The target is the bacterial small ribosomal subunit protein bS6: MARTYEMMYVLRPDLSEEQVNAAMQKYSEMLSDRGATNINVQFWGRRRLAYEIDRFQDGIYVLVHYQGDGAQIAPLERAMRLSEDVIRYLTLRASDTKSRRSSVSPLTATVMATAEEAEPAAEEA

The starting design is a 91-residue helical minibinder: SDERTLRAVKRNLLRAARKTRETGDEEAFEKFMRGLIKEIVFGLPKELAEKALKVLEDVYDELARKGKLSEGMKEIMELQMEELRKAIAEM

Backbone model:
């Protein structure tokens, strides 16, 4: 039975729009070629990184949902690892989801970590 | 600071687990866990991500010992911690 996967990758912020579109198309085609279905690509755009990665302070975030048997993960991760344009990537499997809810950004955890640092700072003054 | 970040990871995980026990909404817990893993991988340098993984493992062990993780919650956490471990190894 096919499972839902969530693949997020971050591209260098200095890529042109054309380079960004080419990367998004490349990985979507790789997924499709390897049997993934229901491929949904969400362009989140440029966002600030919480810390610097390879001298970059922001990156271009792309979130992809797809259904597949898991055979897509290793080749996609290998391609992204070898790419000069991808600075981070992660694929997570959704556990046995009964229905698809609207994709609420998981940035809640990001906000919580950032907010924790902000809360104690108020005590410093 | 690193210590504040790790405390936030622990506190937010404990809150999410408690909310899941109270509501039974394991789908929401799974989404929370995926968000937390993304935040760690994309938001923390390697050394701090390793410490965050240790925090997740410690919370898992504590809650499992206290009978505060359903079988579904255990599966969710085990899967996501393993994915985080693999991601950290590649950082």
């Amino acid at each position: 039975m096919a499972r839902t996967y969530e693949m997020m990758y971050v591209l260098r912020p200095d890529l042109s729009e054309e380079q960004v579109n080419a990367a998004m198309q490349k990985y979507s085609e790789m997924l499709s070629d390897r049997g993934a279905t229901n491929i949904n690509v969400q362009f989140w755009g440029r966002r600030r990184l919480a810390y610097e990665i390879d001298r970059f302070q922001d990156g271009i975030y792309v979130l992809v949902h797809y259904q597949g048997d898991g055979a897509q993960i290793a080749p996609l991760e290998r391609a992204m690892r070898l790419s000069e344009d991808v600075i981070r990537y992660l694929t997570l499997r959704a556990s046995d989801t009964k229905s698809r809810r609207s994709s609420v950004s998981p940035l809640t955890a990001t906000v919580m970590a950032t907010a924790e640092e902000a809360e104690p700072a108020a005590e410093e003054a | 600071s690193d210590e504040r970040t790790l405390r936030a990871v622990k506190r937010n995980l404990l809150r999410a687990a408690r909310k899941t026990r109270e509501t039974g909404d394991e789908e929401a817990f799974e989404k929370f866990m995926r968000g937390l893993i993304k935040e760690i991988v994309f938001g923390l340098p390697k050394e701090l991500a390793e410490k965050a993984l240790k925090v997740l493992e410690d919370v898992y062990d504590e809650l499992a010992r206290k009978g505060k993780l359903s079988e579904g919650m255990k599966e969710i956490m085990e899967l996501q911690m393993e994915e985080l471990r693999k991601a950290i190894a590649e950082m």

The site is mostly a stretch of the target's beta sheet, where M8, V10, Y61, Y89, L90 and L92 offer hydrophobic surface alongside the charged E6, R88 and R93. The target also contributes R81 from a helix, and Y51, A94 and S95 from loops. All the structures and outcomes here are computed, and none is a measurement.

The binder starts out docked through helices 2 and 4. From helix 2, I37, V41 and F42 lie against the sheet, R34 and K38 form salt bridges with target E6, and E30 hydrogen bonds to the backbone of target S95. The following loop meets target Y51. From helix 4, L79 rests on target R93, E83 on target L92, and E90 pairs with target R81. Every swap is in the binder, and each candidate is built on the running best and compared with it.

Honestly, the S1R/A8K mutant looks like a wash in the prediction. Position 1 has no lasting contact as either serine or arginine. In helix 1, A8 only grazes target E116, while the longer lysine rests against target T114. The pose shifts and binder L44 trades its backbone hydrogen bond to target Y51 for packing, with no evident net gain.

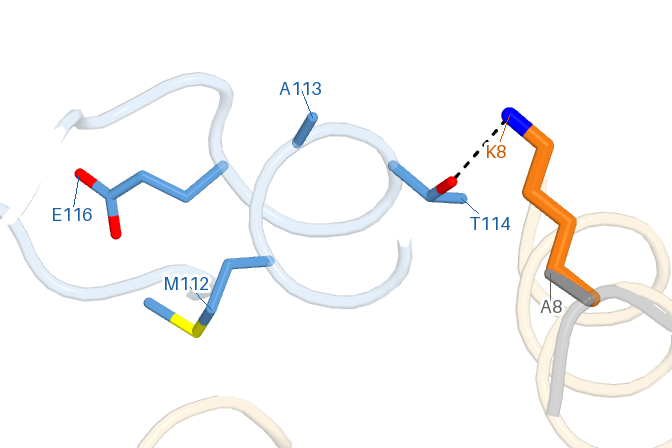
A8K is shown with the old side chain in gray, the new one in orange, and target M112, A113, T114 and E116 in blue. These views use one predicted model apiece and draw its polar contacts as dashes; the text counts only contacts that most of the models share.

With E27Q, the predicted affinity of the binder for the target stays about where it was. This helix 2 glutamate skims target T97, S99 and R101, and the neutral amide of glutamine makes a hydrogen bond to T97. An extra polar bond may be worth little where water could serve as the partner.

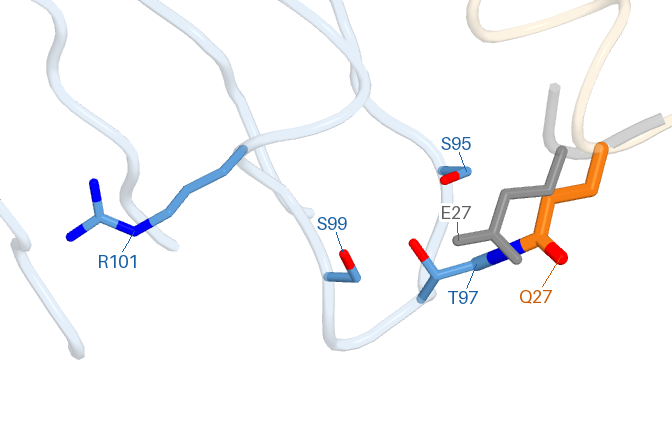
E27Q is shown beside target S95, T97, S99 and R101.

The E27N variant is predicted to bind the target about as well. Asparagine carries the same amide on a shorter arm and keeps no stable contact. Since glutamate, glutamine and asparagine fare alike, position 27 probably contributes little.

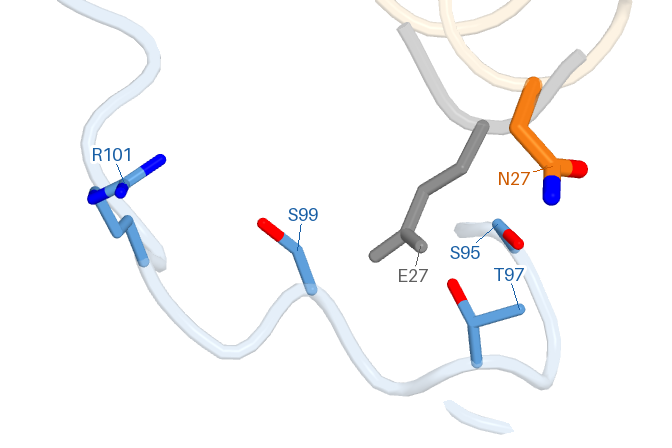
E27N is shown with target S95, T97, S99 and R101.

The E39A mutant looks like a draw in the model. E39, on helix 2, only brushes target A109 and T110, so trimming it to a methyl group may give up little. The variant has no reliable pose to check that against.

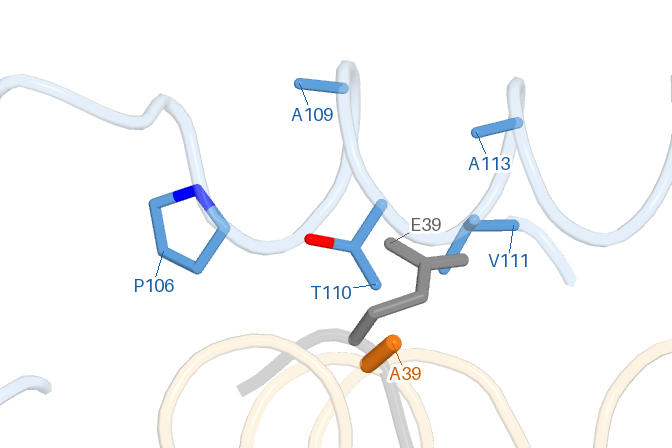
E39A is shown near target P106, A109, T110, V111 and A113.

With I76W, the computed affinity is essentially unchanged. I76, on helix 4, has no consistent contact in the starting design. Tryptophan offers much more surface to bury, but the docking is too uncertain to say whether the ring finds a partner.

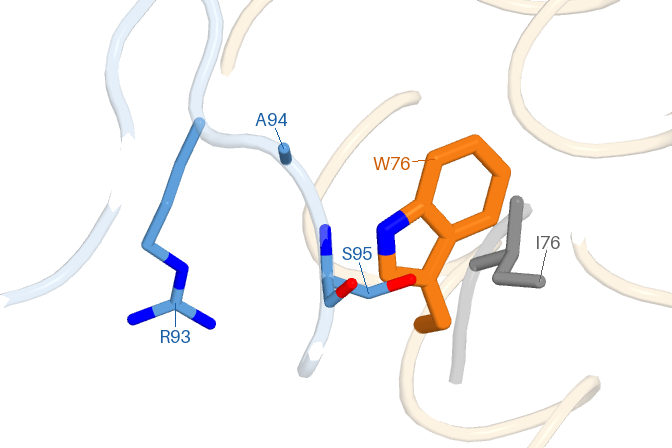
I76W is laid onto the earlier design's pose, near target R93, A94 and S95.

The G35F variant is expected to bind about as well as the running best. G35 sits in helix 2 without engaging the target. Replacing glycine generally steadies a helix, but no benefit shows here, and the phenylalanine variant cannot be placed with confidence.

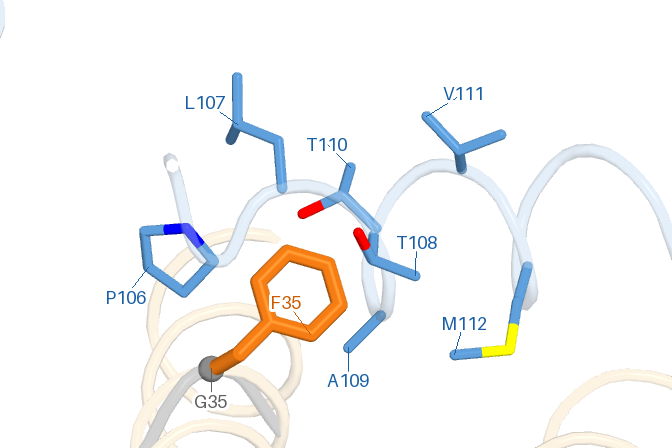
G35F is laid onto the earlier design's pose, beside target P106 through M112.

Honestly, the E39L/L44V mutant looks like a step backward in the prediction. It replaces the lightly engaged E39 with a hydrophobe and puts a beta-branched residue at loop position 44, whose backbone hydrogen bonds to target Y51 in the running best. Valine could change the loop's shape, but with paired swaps and no trustworthy pose, the cause stays open.

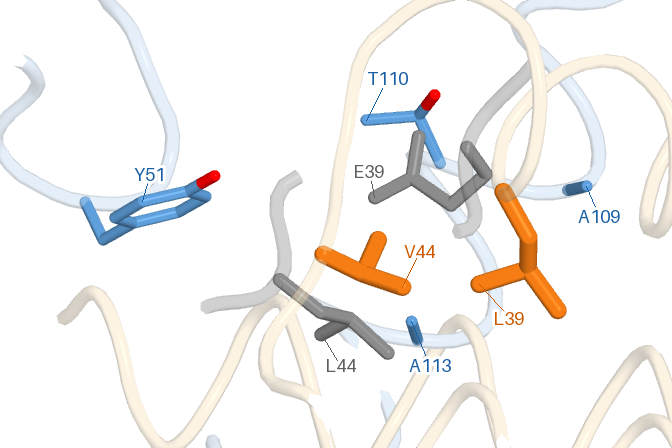
E39L/L44V is laid onto the earlier design's pose, with target Y51, A109, T110 and A113.

With E83L/E90W, the predicted affinity falls. Both swaps are on helix 4, where E83 lies against target L92, and E90 makes a salt bridge with target R81 and a hydrogen bond to target Y89. Tryptophan cannot replace that charge pair, which is a plausible cost. The new pose is uncertain, though, and the leucine may share the blame.

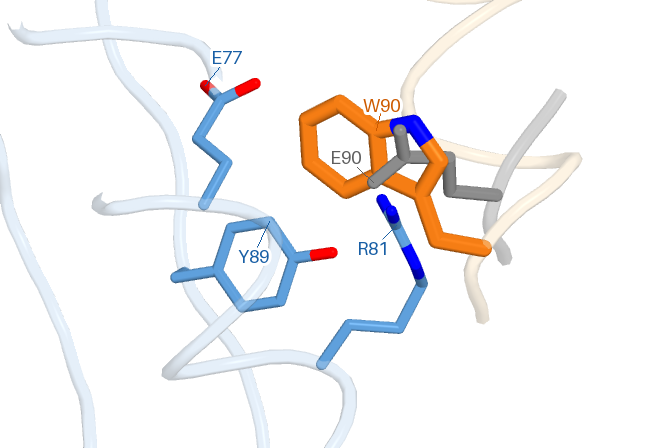
E90W is shown with target E77, R81 and Y89.

The L44M variant is predicted to bind the target better, and it becomes the running best. L44 has a backbone hydrogen bond to target Y51, whereas M44 only grazes that residue. The pose also shifts, taking binder K31 away from the like-charged target R101 and binder L79 off target R93. Flexible, unbranched methionine may let the loop settle more comfortably, but the contacts do not really explain the gain.

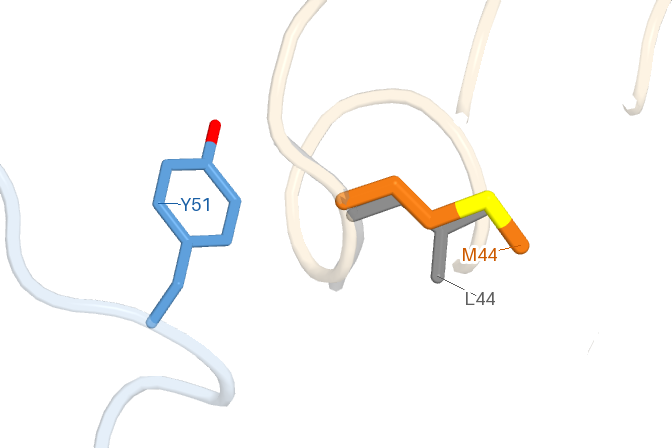
L44M is shown next to target Y51.

The E30D/E39R mutant looks like an improvement in the model, so both swaps are carried forward with L44M. On helix 2, D30 keeps glutamate's packing on target S95 and the hydrogen bond to its backbone. R39 has no persistent contact, where E39 brushed target M112 and A113, and in the shifted pose binder V41 gains a backbone hydrogen bond to target Y51. The shorter aspartate may pay less to hold still, but neither swap is tested alone, so the credit belongs to the pair.

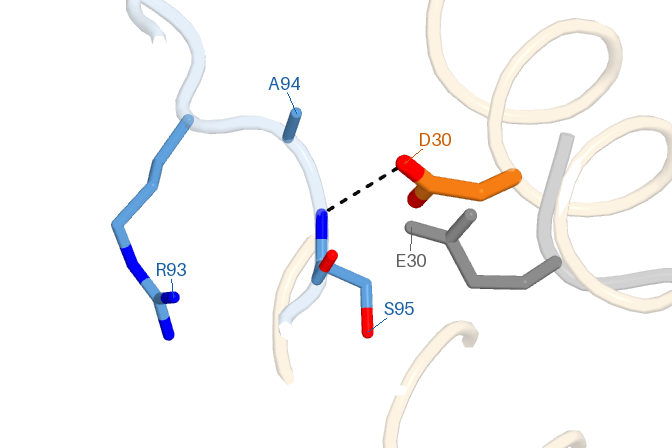
E30D is shown with target R93, A94 and S95.

With G24E/V41E, the predicted affinity falls sharply. Binder V41 covers target L90, and glutamate there would press a charge against a hydrophobic side chain. Binder G24, in a loop that skims target R100, R101 and S102, may also matter for its flexibility. V41E seems the likelier culprit, although the swaps come together and yield no dependable pose.

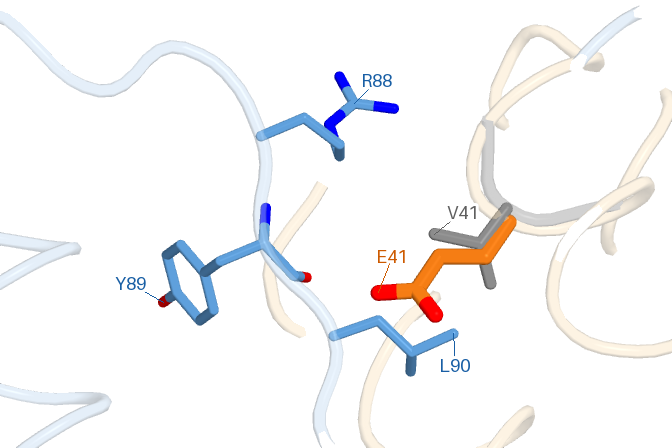
V41E is laid onto the earlier design's pose, against target R88, Y89 and L90.

The E83A variant is predicted to bind the target far better, and it takes over as the running best. E83 presses on target L92, while alanine makes only glancing contact with target L90, T91 and L92. The pose shifts, and binder V41 gives up its bond to target Y51. A reasonable inference is that removing a long, charged side chain from beside a leucine spares the cost of stripping away its water and lets helix 4 sit better on the strand.

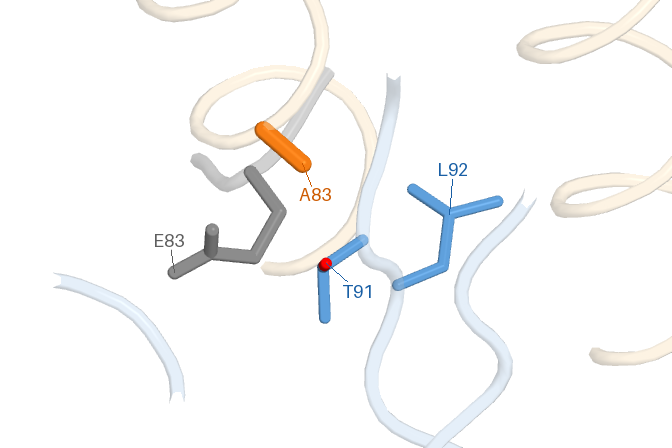
E83A is shown facing target T91 and L92.

Honestly, the D30H mutant looks like a big step backward in the prediction. D30 lies against target S95 and hydrogen bonds to its backbone. Histidine instead bonds to the backbone of target R93 and leans on target A94. As the pose moves, binder I76 and L79 lose the contact they have with target S95 in the running best, and binder V41 leaves target R88. That suggests the acid helps set the position of both helices.

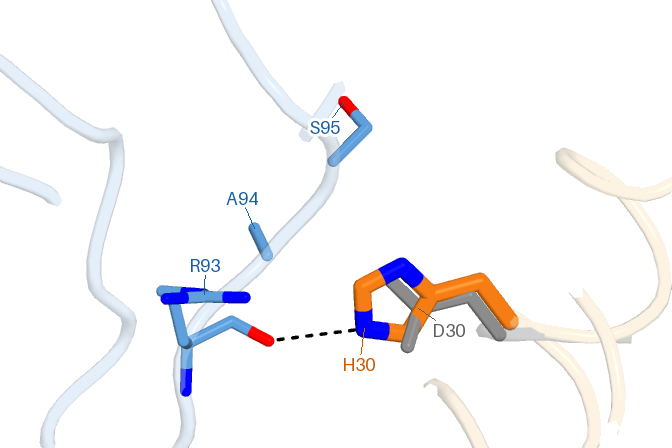
D30H is shown beside target R93, A94 and S95.

With R34M, the modelled affinity holds roughly level. R34, on helix 2, lies across target E6, L92 and A94 and forms a salt bridge with E6. Methionine keeps the packing without the charge. The long aliphatic stem may therefore be the useful part, at least with binder K38 available to pair with target E6.

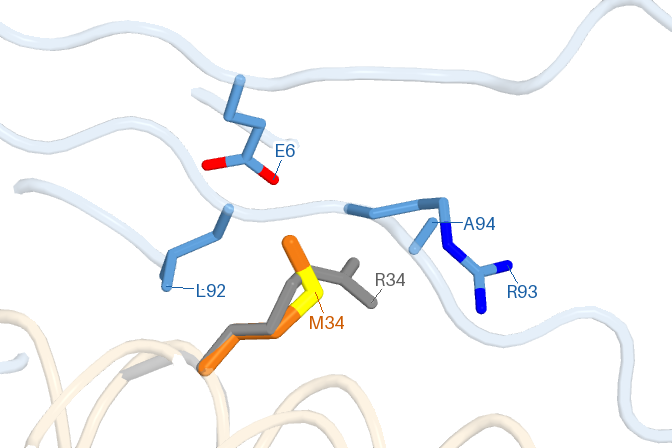
R34M is shown with the old binder laid onto the new pose, near target E6, L92, R93 and A94.

The F42M variant is predicted to bind about as well. From helix 2, F42 nestles among target M8, V10, Y61, R88, Y89 and L90, and methionine reaches the same residues. Elsewhere, binder I37 and K38 pick up target L90, while binder M44 loses the backbone hydrogen bond to target Y51 that it has in the running best. This patch seems content with a sizeable hydrophobe, aromatic or not.

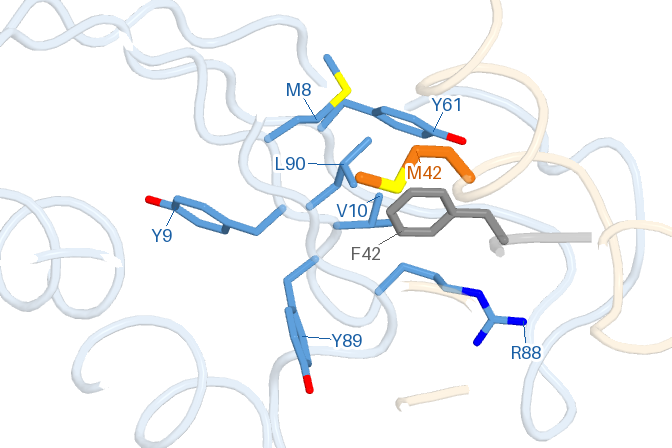
F42M is shown among target M8, V10, Y61, R88, Y89 and L90.

The E26M/L79F mutant looks like a step backward in the model. On helix 2, M26 loses glutamate's faint touch on target T97. On helix 4, L79 rests on target R93 and S95, whereas the phenylalanine reaches target Y5, L92 and R93. Binder E75 gains a salt bridge with target R3, but binder F42 loses target Y89 and binder I76 loses target S95. The larger ring may pull the binder out of its fit, though its effect cannot be separated from that of E26M.

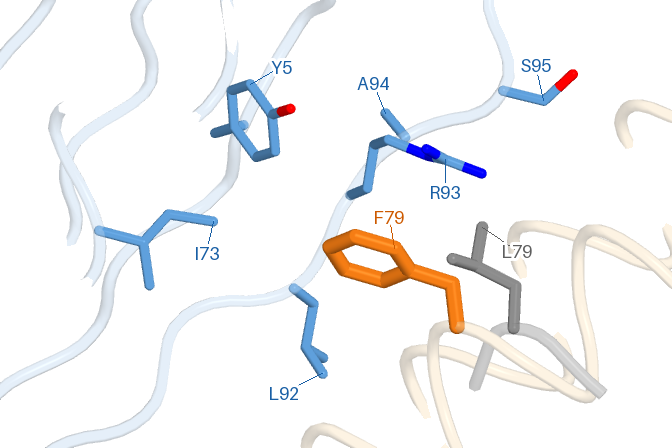
L79F is shown with target Y5, I73, L92, R93, A94 and S95.

With M44V/A83Y, the computed affinity drops. Valine preserves the loop's backbone hydrogen bond to target Y51, and tyrosine lies on target T91, L92 and R93, making much more contact than alanine. Meanwhile, binder V41 and M91 come off target R88, and binder I76 comes off target S95. Bulk at 83 might prop the interface apart, but valine at 44 appears in an earlier losing pair too, so either could be responsible.

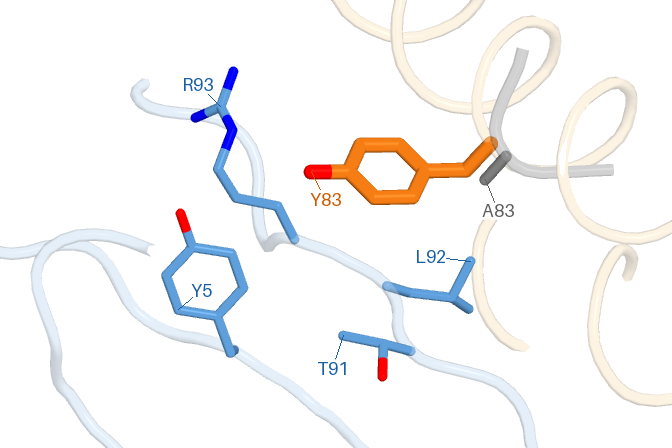
A83Y is shown against target Y5, T91, L92 and R93.

The M91R variant is expected to bind the target about as well. The binder's last residue rests on target R88 as either methionine or arginine. Arginine adds a hydrogen bond to target Y51 but brings its positive charge close to R88, and those effects may cancel.

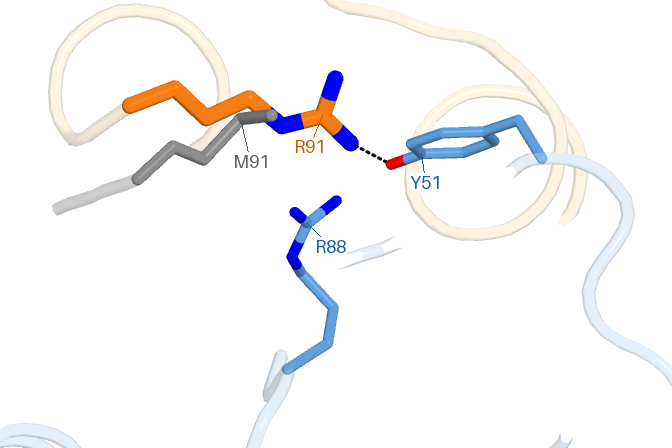
M91R is shown with target Y51 and R88.

Honestly, the E26Y/D30A mutant looks like a large step backward in the prediction. Y26 loses the light contact with target T97, and A30 has no polar side chain to bond to the backbone of target S95. Neither keeps hold of the target. Binder V41 also separates from target R88, and binder I76 from target S95. The resemblance to D30H points toward the missing aspartate, though E26Y may contribute.

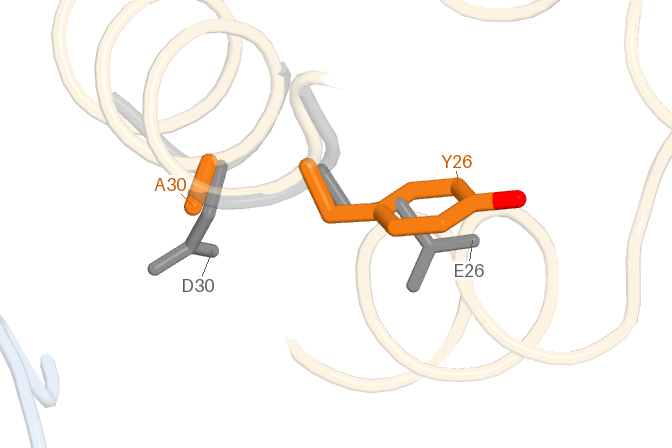
E26Y/D30A is shown with the old binder laid onto the new pose, with no target residue close enough to draw.

The best design overall is E30D/E39R/L44M/E83A, which has a confidently modelled interface and is predicted to bind far better than the start: SDERTLRAVKRNLLRAARKTRETGDEEAFDKFMRGLIKRIVFGMPKELAEKALKVLEDVYDELARKGKLSEGMKEIMELQMEALRKAIAEM

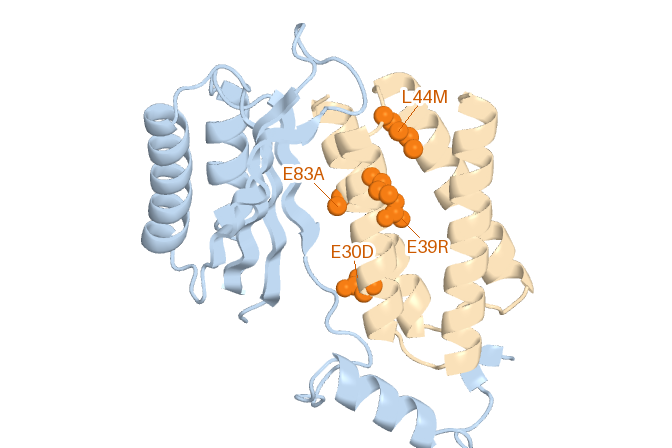
The whole final complex is shown with the target in pale blue, the binder in pale orange, and the side chains that differ from the start as orange spheres.

What the predictions favor against bS6 is a hydrophobic helix face on the sheet, held in position by polar contacts. Binder I37 covers target L92, V41 covers target R88 and L90, and F42 fills the patch around target M8, V10 and Y61. Methionine does about as well at 42, and also at 34, while the best design keeps both R34 and K38 paired with target E6. In the loop by target Y51, methionine is preferred to leucine at 44.

The polar contact with the strongest support is an acid at binder position 30, bonded to the backbone of target S95. On helix 4, the predictions favor small, uncharged alanine at 83. In that design, binder I76 and L79 rest on target S95, binder Q80 bonds to the backbone of target R93, and binder E90 meets target R81 and Y89.

The clearest thing to avoid is histidine at 30. Alanine at 30, an acid at 41, valine at 44, phenylalanine at 79, bulky residues at 83 and tryptophan at 90 are also suspect, though each is seen only alongside another swap. The swaps tried at 1, 8, 27, 35, 76 and 91 change little. Across this series, the predictions reward side chains that suit the fit of both helices on the sheet more than those that simply add a contact.